Substitutions in a minibinder against a DUF3572 family protein

The target was a DUF3572 family protein from Rhodobacterales.

Target sequence: MSYTQESAEVIALQALGWLAGDEELLPVFQGSSGASEADLRAGASDAVFLASVLDFIMMDDAWVVRCCDHLKIEYASLMMARQCLPGGAQVNWT

Starting binder: RVVAEVRVNLDEEDPDDEIVVNVIVDGGVLRLRYLDLDDRKVIEKDYKVKSPSEEEIAEVVRKHFEENGYKVVSITVEIKERSN

Backbone model:
Amino acid sequence: MSYTQESAEVIALQALGWLAGDEELLPVFQGSSGASEADLRAGASDAVFLASVLDFIMMDDAWVVRCCDHLKIEYASLMMARQCLPGGAQVNWT
Amino acid sequence: RVVAEVRVNLDEEDPDDEIVVNVIVDGGVLRLRYLDLDDRKVIEKDYKVKSPSEEEIAEVVRKHFEENGYKVVSITVEIKERSN
Repeated sequence: MSYTQESAEVIALQALGWLAGDEELLPVFQGSSGASEADLRAGASDAVFLASVLDFIMMDDAWVVRCCDHLKIEYASLMMARQCLPGGAQVNWT
Repeated sequence: RVVAEVRVNLDEEDPDDEIVVNVIVDGGVLRLRYLDLDDRKVIEKDYKVKSPSEEEIAEVVRKHFEENGYKVVSITVEIKERSN
């Protein structure tokens, strides 16, 4: 099971799409991150921003489950996608 | 293949309000991908292209938005990666 940064960015963008469709969570993400709607549109191509979206979702196991169910991917796939984005390599180093 | 970032402005009254479109051109196929906040979903579409030039990329992306009912105010292409 191997991932590229490109595949991880696709997964993270789809997770952002799920987040954007969640009326309760999107305002929480925007409030905590400071992201405007313009930032959301621009962030679709920014791997650092996409990593922050996954970090937000991963704050709560229930959110991860809901997102993965919507995207029809395995829980592990979301976790692996985060590891392939900026900041994930730092987590792997000691 | 070519990886590009295309910035599309659809609002004459806010030139800083851009949609950023991820574009990959590979094997004569252009794939675009972006977040549509009006529909709250990711849009992904493939188009057949003659070349991976900035002009062809801009034309295809512009046509995509025009076919979906938008007026394209401006479009800027930035090549991020080129490999063959």

All structures and effects on binding described here were computed, so they are presumably reasonable guesses rather than measurements.

The first mutant carried L35V, in strand 3 of the binder, where the leucine lay against the target's helical residues L16 and L40. This variant was predicted to be a weaker binder than the starting design. It could not be placed reliably on the target, but the shorter, branched valine probably failed to reach those two leucines.

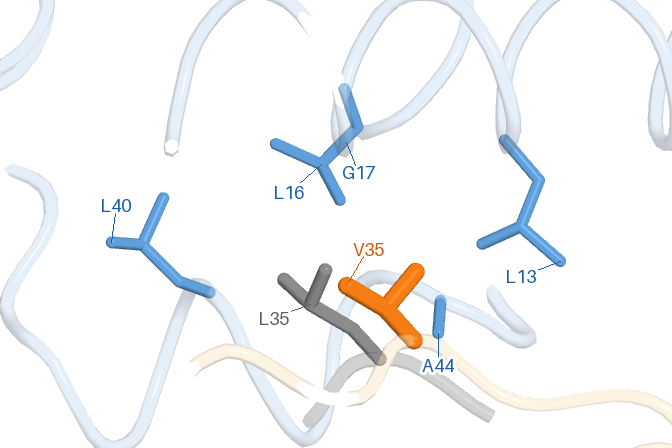
L35V near target L13, L16 and L40, with the old side chain in gray, the new one in orange and target residues in blue. Here and below, any dashes link polar atoms that lie close in one sampled model; the text follows the consensus of the predictions, so the two can differ.

The next mutant paired R1K, at a strand 1 arginine that formed a salt bridge with target E6, with L35M at the same leucine. With both installed, the binder was modelled as far inferior, and its position became uncertain. Lysine kept the charge and methionine the hydrophobicity, so shape or reach may have mattered at either site.

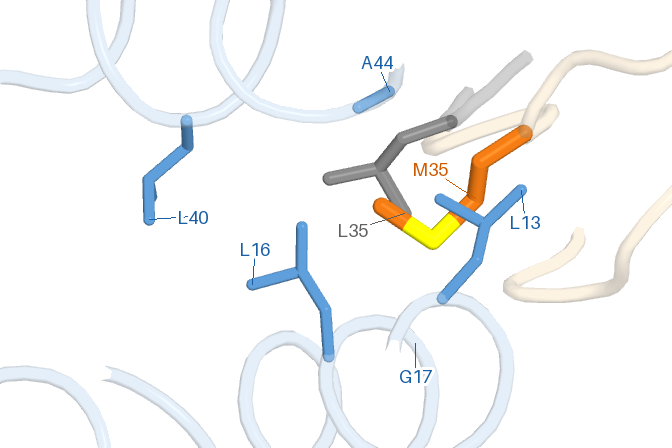
L35M among target L13, L16 and L40.

R1H changed that same arginine, while V20W replaced a strand 2 valine resting on target A42 and S45. In the prediction, this binder roughly matched the starting design, which remained the running best. The histidine only grazed target E6, and the tryptophan kept the valine's partners. A loss and a gain might have cancelled, or neither mattered much.

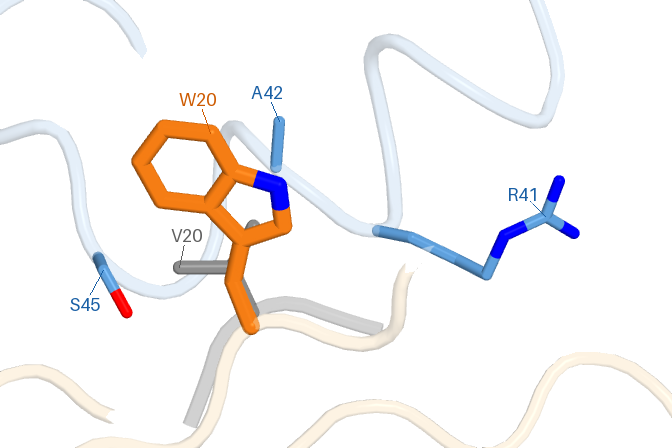
V20W beside target R41, A42 and S45.

E5V replaced a strand 1 glutamate that lay against S45 in a target loop. The substitution raised predicted affinity and was carried forward. Valine touched the same serine, so the benefit plausibly came from removing a partly buried charge, or from valine's preference for strands.

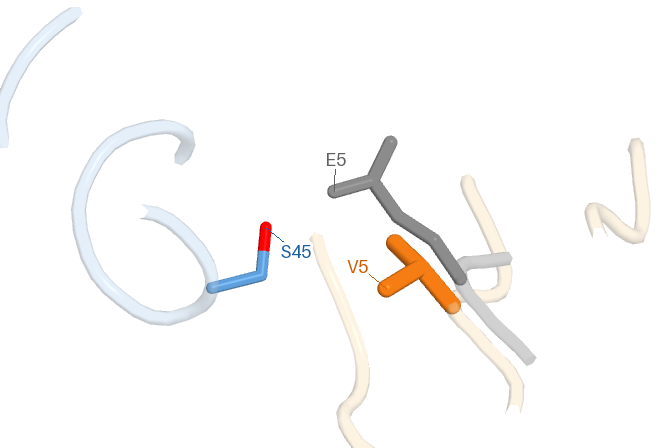
E5V next to target S45.

L37H altered a binder loop leucine nestled against target E37, L40 and R41. The model indicated severely impaired binding and gave no dependable pose. Leucine presumably suited target L40 and the aliphatic stems of its charged neighbours better than a polar ring did.

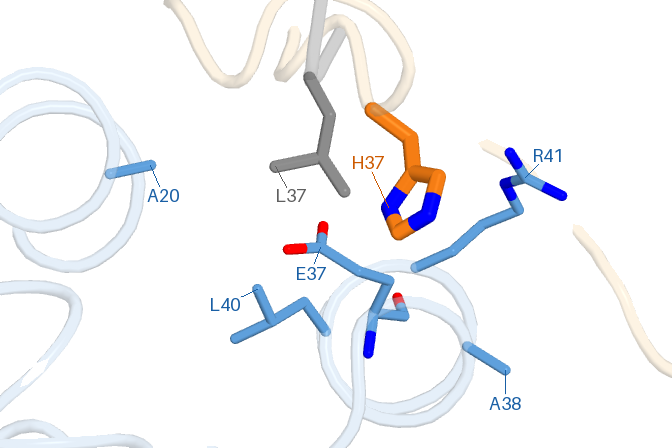
L37H with target E37, L40 and R41.

R33N, L35Q and E81D came together. In strand 3, R33 had covered target V10 and L13, and L35 target L16 and L40, while E81 in strand 5 sat near the like charge of target E6. This variant was predicted to be a much weaker binder than the running best, with no settled placement. Putting amides against hydrophobic helical residues was a likely cause, though the three effects could not be separated.

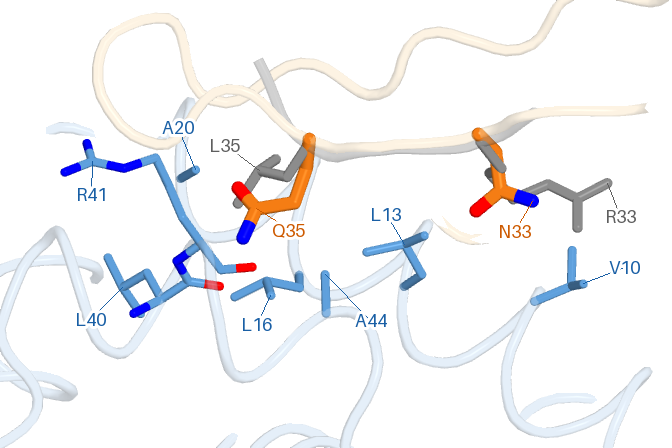
L35Q and R33N, laid onto the earlier design's pose, near target V10, L13, L16 and L40.

L35V was then tried in the E5V background, again shortening the side chain that met target L16 and L40. With it installed, the binder was expected to be far inferior, and it could not be docked convincingly. The apparent need for leucine's reach had survived the change in strand 1.

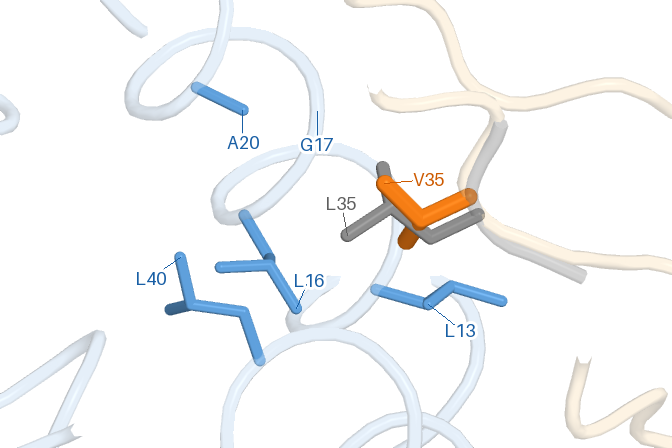
L35V facing target L13, L16 and L40.

R40Q and V42L both fell in strand 4. In the running best, the arginine lay over target A20 and G21 and hydrogen bonded to the A20 backbone, while the valine touched target L13. The double mutant badly underperformed in the model, leaving its contacts unresolved. Losing the arginine's hydrogen bond was one possible reason, and a poorly fitting leucine another.

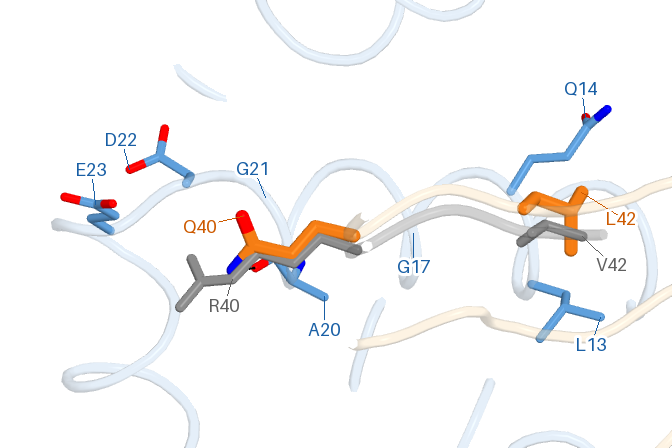
R40Q and V42L alongside target L13, Q14, A20 and G21.

N22L replaced a strand 2 asparagine that hydrogen bonded to the backbone of target A44 and leaned on S45. This sharply lowered computed affinity. No trustworthy pose emerged, but a leucine side chain cannot make that bond, and it may have left a backbone group in the target loop unsatisfied.

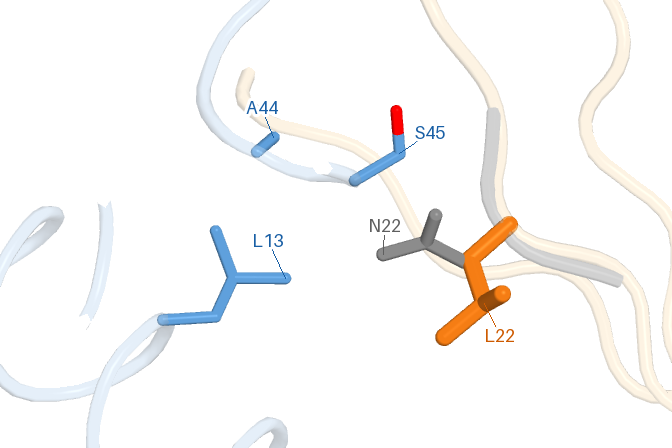
N22L, laid onto the earlier design's pose, by target L13, A44 and S45.

Another mutant combined V3R, at a strand 1 valine that brushed target E6, with N22Y and L35V, at the residues holding the target's A44 loop and its leucine pair. The prediction was for greatly impaired binding, without a well-defined complex. L35V had been harmful alone and might have sufficed, so little could be learned about the other two.

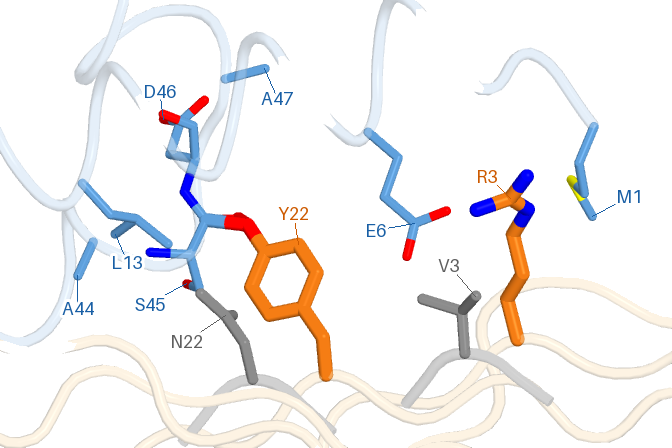
N22Y and V3R with target E6, A44 and S45.

I19V, V20W and K41R were tried together. In strand 2, I19 skimmed target R41 and V20 lay on target R41 and A42; the binder's K41, in strand 4, had no consistent partner. This variant was predicted to be a much stronger binder and became the running best. The tryptophan spanned target R41, A42 and S45, and binder N22 gained a hydrogen bond to that serine. V19 still only skimmed target R41, and the new arginine just reached target G17. Broader coverage by tryptophan was a plausible explanation, but V20W had brought no net gain alongside R1H, and none of the three was tested alone.

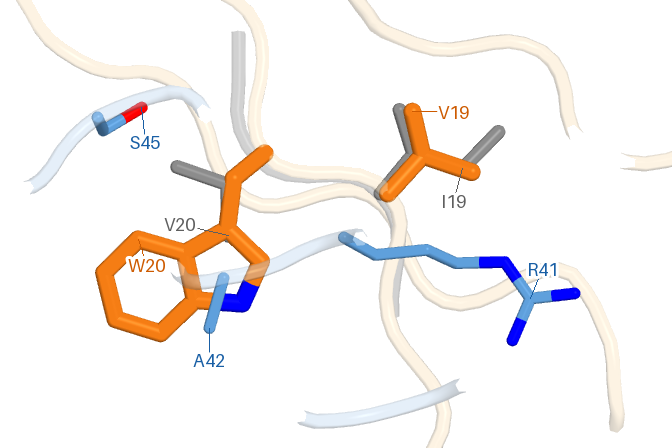
V20W and I19V against target R41, A42 and S45.

R33F exchanged the strand 3 arginine lying across target V10 and L13. With phenylalanine installed, the binder was modelled as far inferior. The ring touched the same two residues, so the contacts did not explain the loss. Perhaps the site needed a flexible chain whose charged tip could stay in water.

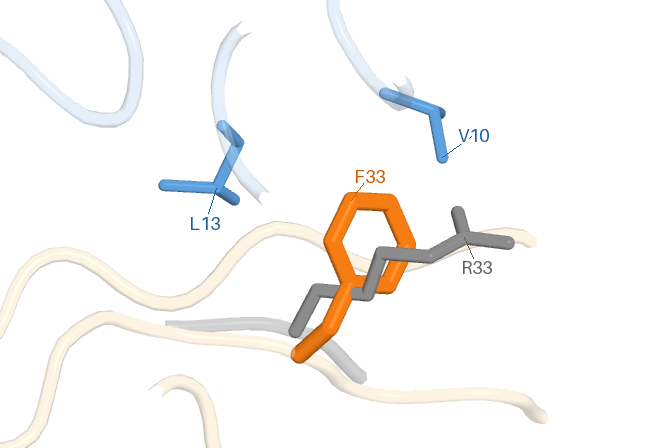
R33F over target V10 and L13.

D17A and L37R changed two binder loop residues, the aspartate salt bridged to target R41 and the leucine against target E37, L40 and R41. This binder was computed to fall far short of the running best and had no clear pose. Removing a negative charge and adding a positive one near the target's arginine probably worked against it.

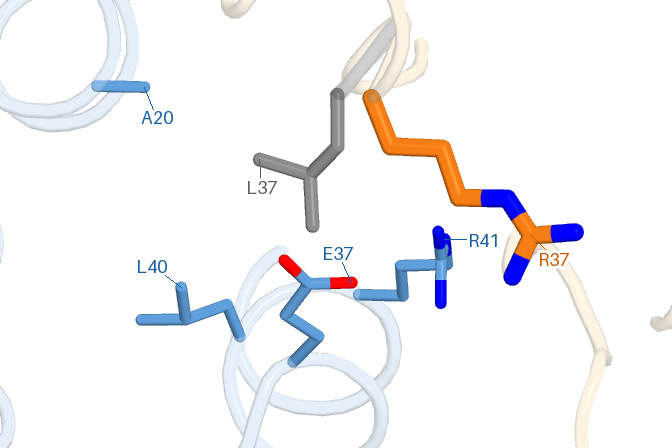
L37R, laid onto the earlier design's pose, near target E37, L40 and R41.

L37E put the opposite charge at that leucine, together with R40K at the arginine bonded to the backbone of target A20. The pair greatly lowered predicted affinity, and the binding geometry was uncertain. Glutamate may have been repelled by target E37, and lysine may have imitated arginine poorly. Poor results with histidine and with both charges suggested that binder position 37 needed to be hydrophobic.

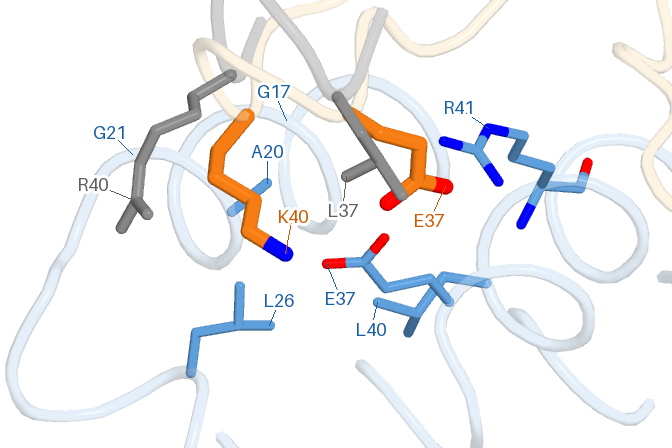
R40K and L37E, laid onto the earlier design's pose, with target A20, G21, E37 and R41.

R33G removed the side chain covering target V10 and L13, and R40H replaced the one over target A20 and G21. The model returned strongly impaired binding. Glycine scarcely reached target L13, whereas histidine kept the bond to the A20 backbone and added a main-chain hydrogen bond with G21. Binder V42 also gained contact with target G17, and binder E44 met and hydrogen bonded to target Q14. These additions were apparently outweighed, possibly by lost packing or a strand loosened by glycine.

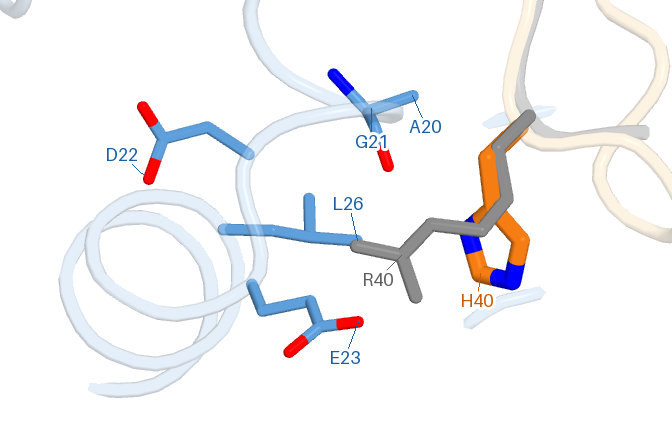
R40H beside target A20, G21 and E23.

N22G, R40M and R41T changed, respectively, the binder's hydrogen bond partner for target A44 and S45, its partner for the target A20 backbone, and a glancing contact with target G17. This variant was predicted to be a much weaker binder and could not be positioned with confidence. Giving up side-chain hydrogen bonds at two separate sites was the likeliest reason.

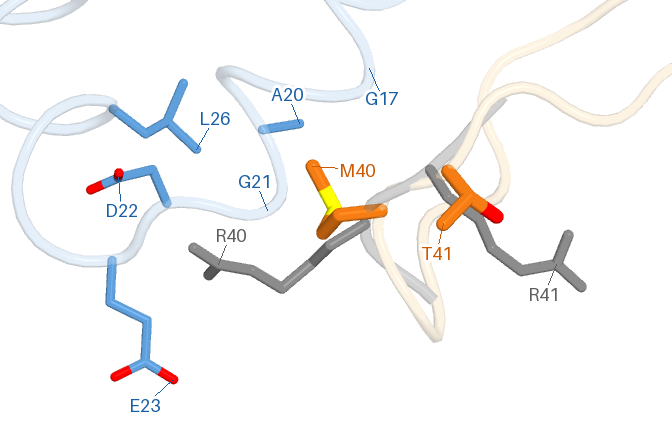
R40M and R41T, laid onto the earlier design's pose, near target G17, A20 and G21.

W20A trimmed the tryptophan spanning target R41, A42 and S45, while V42F enlarged the strand 4 valine on target L13. With both installed, the binder was predicted to be superior, and it became the running best. The alanine touched target A42 and made a main-chain hydrogen bond with target R41, and the phenylalanine covered target L13 and Q14. Binder D17 and V19 settled against target A38 and R41 respectively, although N22 lost its bond to target S45 and R33 its contact with target L13. The smaller residue may have let strand 2 draw closer while the ring filled space on the helix, but neither could be credited alone.

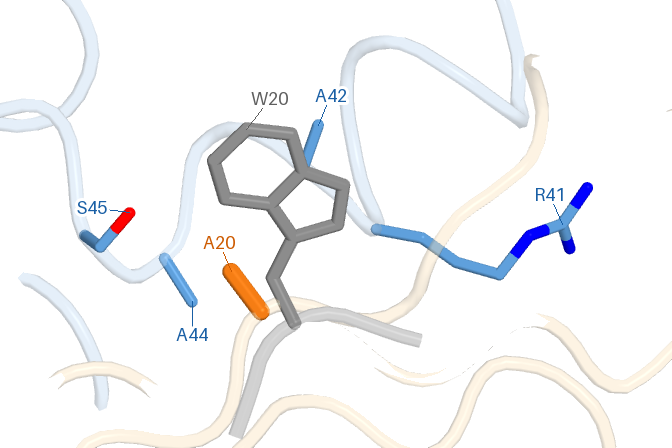
W20A with target R41, A42, A44 and S45.

V5A, I24T and F42L shrank three binder residues: the valine on target S45, a strand 2 isoleucine grazing target E6, and the phenylalanine on target L13 and Q14. This binder heavily underperformed the running best in the prediction. Alanine hardly reached the serine and threonine had no steady partner, though leucine kept both of the ring's neighbours. Binder R1 lost its salt bridge to target E6, and D17 and V19 their packing on target A38 and R41. New contacts from binder R40 to target E23 and from E44 to target Q14, the latter a hydrogen bond, suggested that the sheet had shifted into a poorer fit.

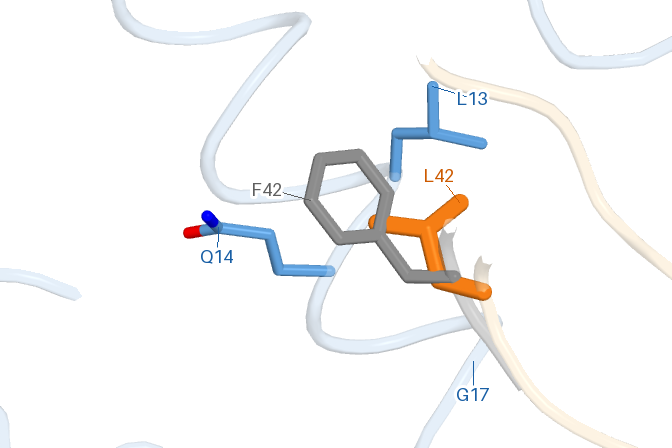
F42L near target L13, Q14 and G17.

The best design overall was therefore the one reached with W20A and V42F. It differed from the start by E5V, I19V, V20A, K41R and V42F, and was predicted to bind far better, with a confidently modelled interface.

Final binder: RVVAVVRVNLDEEDPDDEVAVNVIVDGGVLRLRYLDLDDRRFIEKDYKVKSPSEEEIAEVVRKHFEENGYKVVSITVEIKERSN

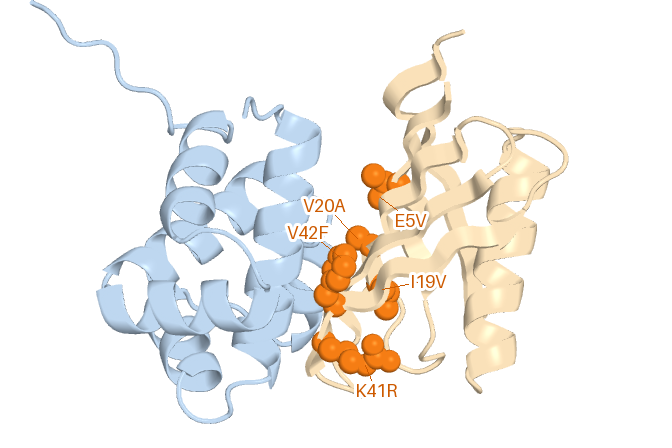
The whole final complex, with the target in pale blue, the binder in pale orange and the side chains that differ from the start as orange spheres.

Taken together, the predictions favored a binder with leucines at 35 and 37, against target L16 and L40, surrounded by specific polar residues. Single substitutions supported both leucines, an asparagine at 22 to bond with the target A44 backbone, and an arginine at 33 beside target V10. Evidence for binder R40 at the target A20 backbone, and for the salt bridges from D17 to target R41 and from R1 to target E6, came only from combined substitutions and was weakest for R1.

The predictions also favored valine over glutamate at binder position 5, and alanine at 20 when paired with phenylalanine at 42, although position 20 accommodated tryptophan too. They argued against shortening L35, making 37 polar or charged, putting an aromatic ring at 33, or trading the hydrogen bond at 22 for hydrophobic bulk.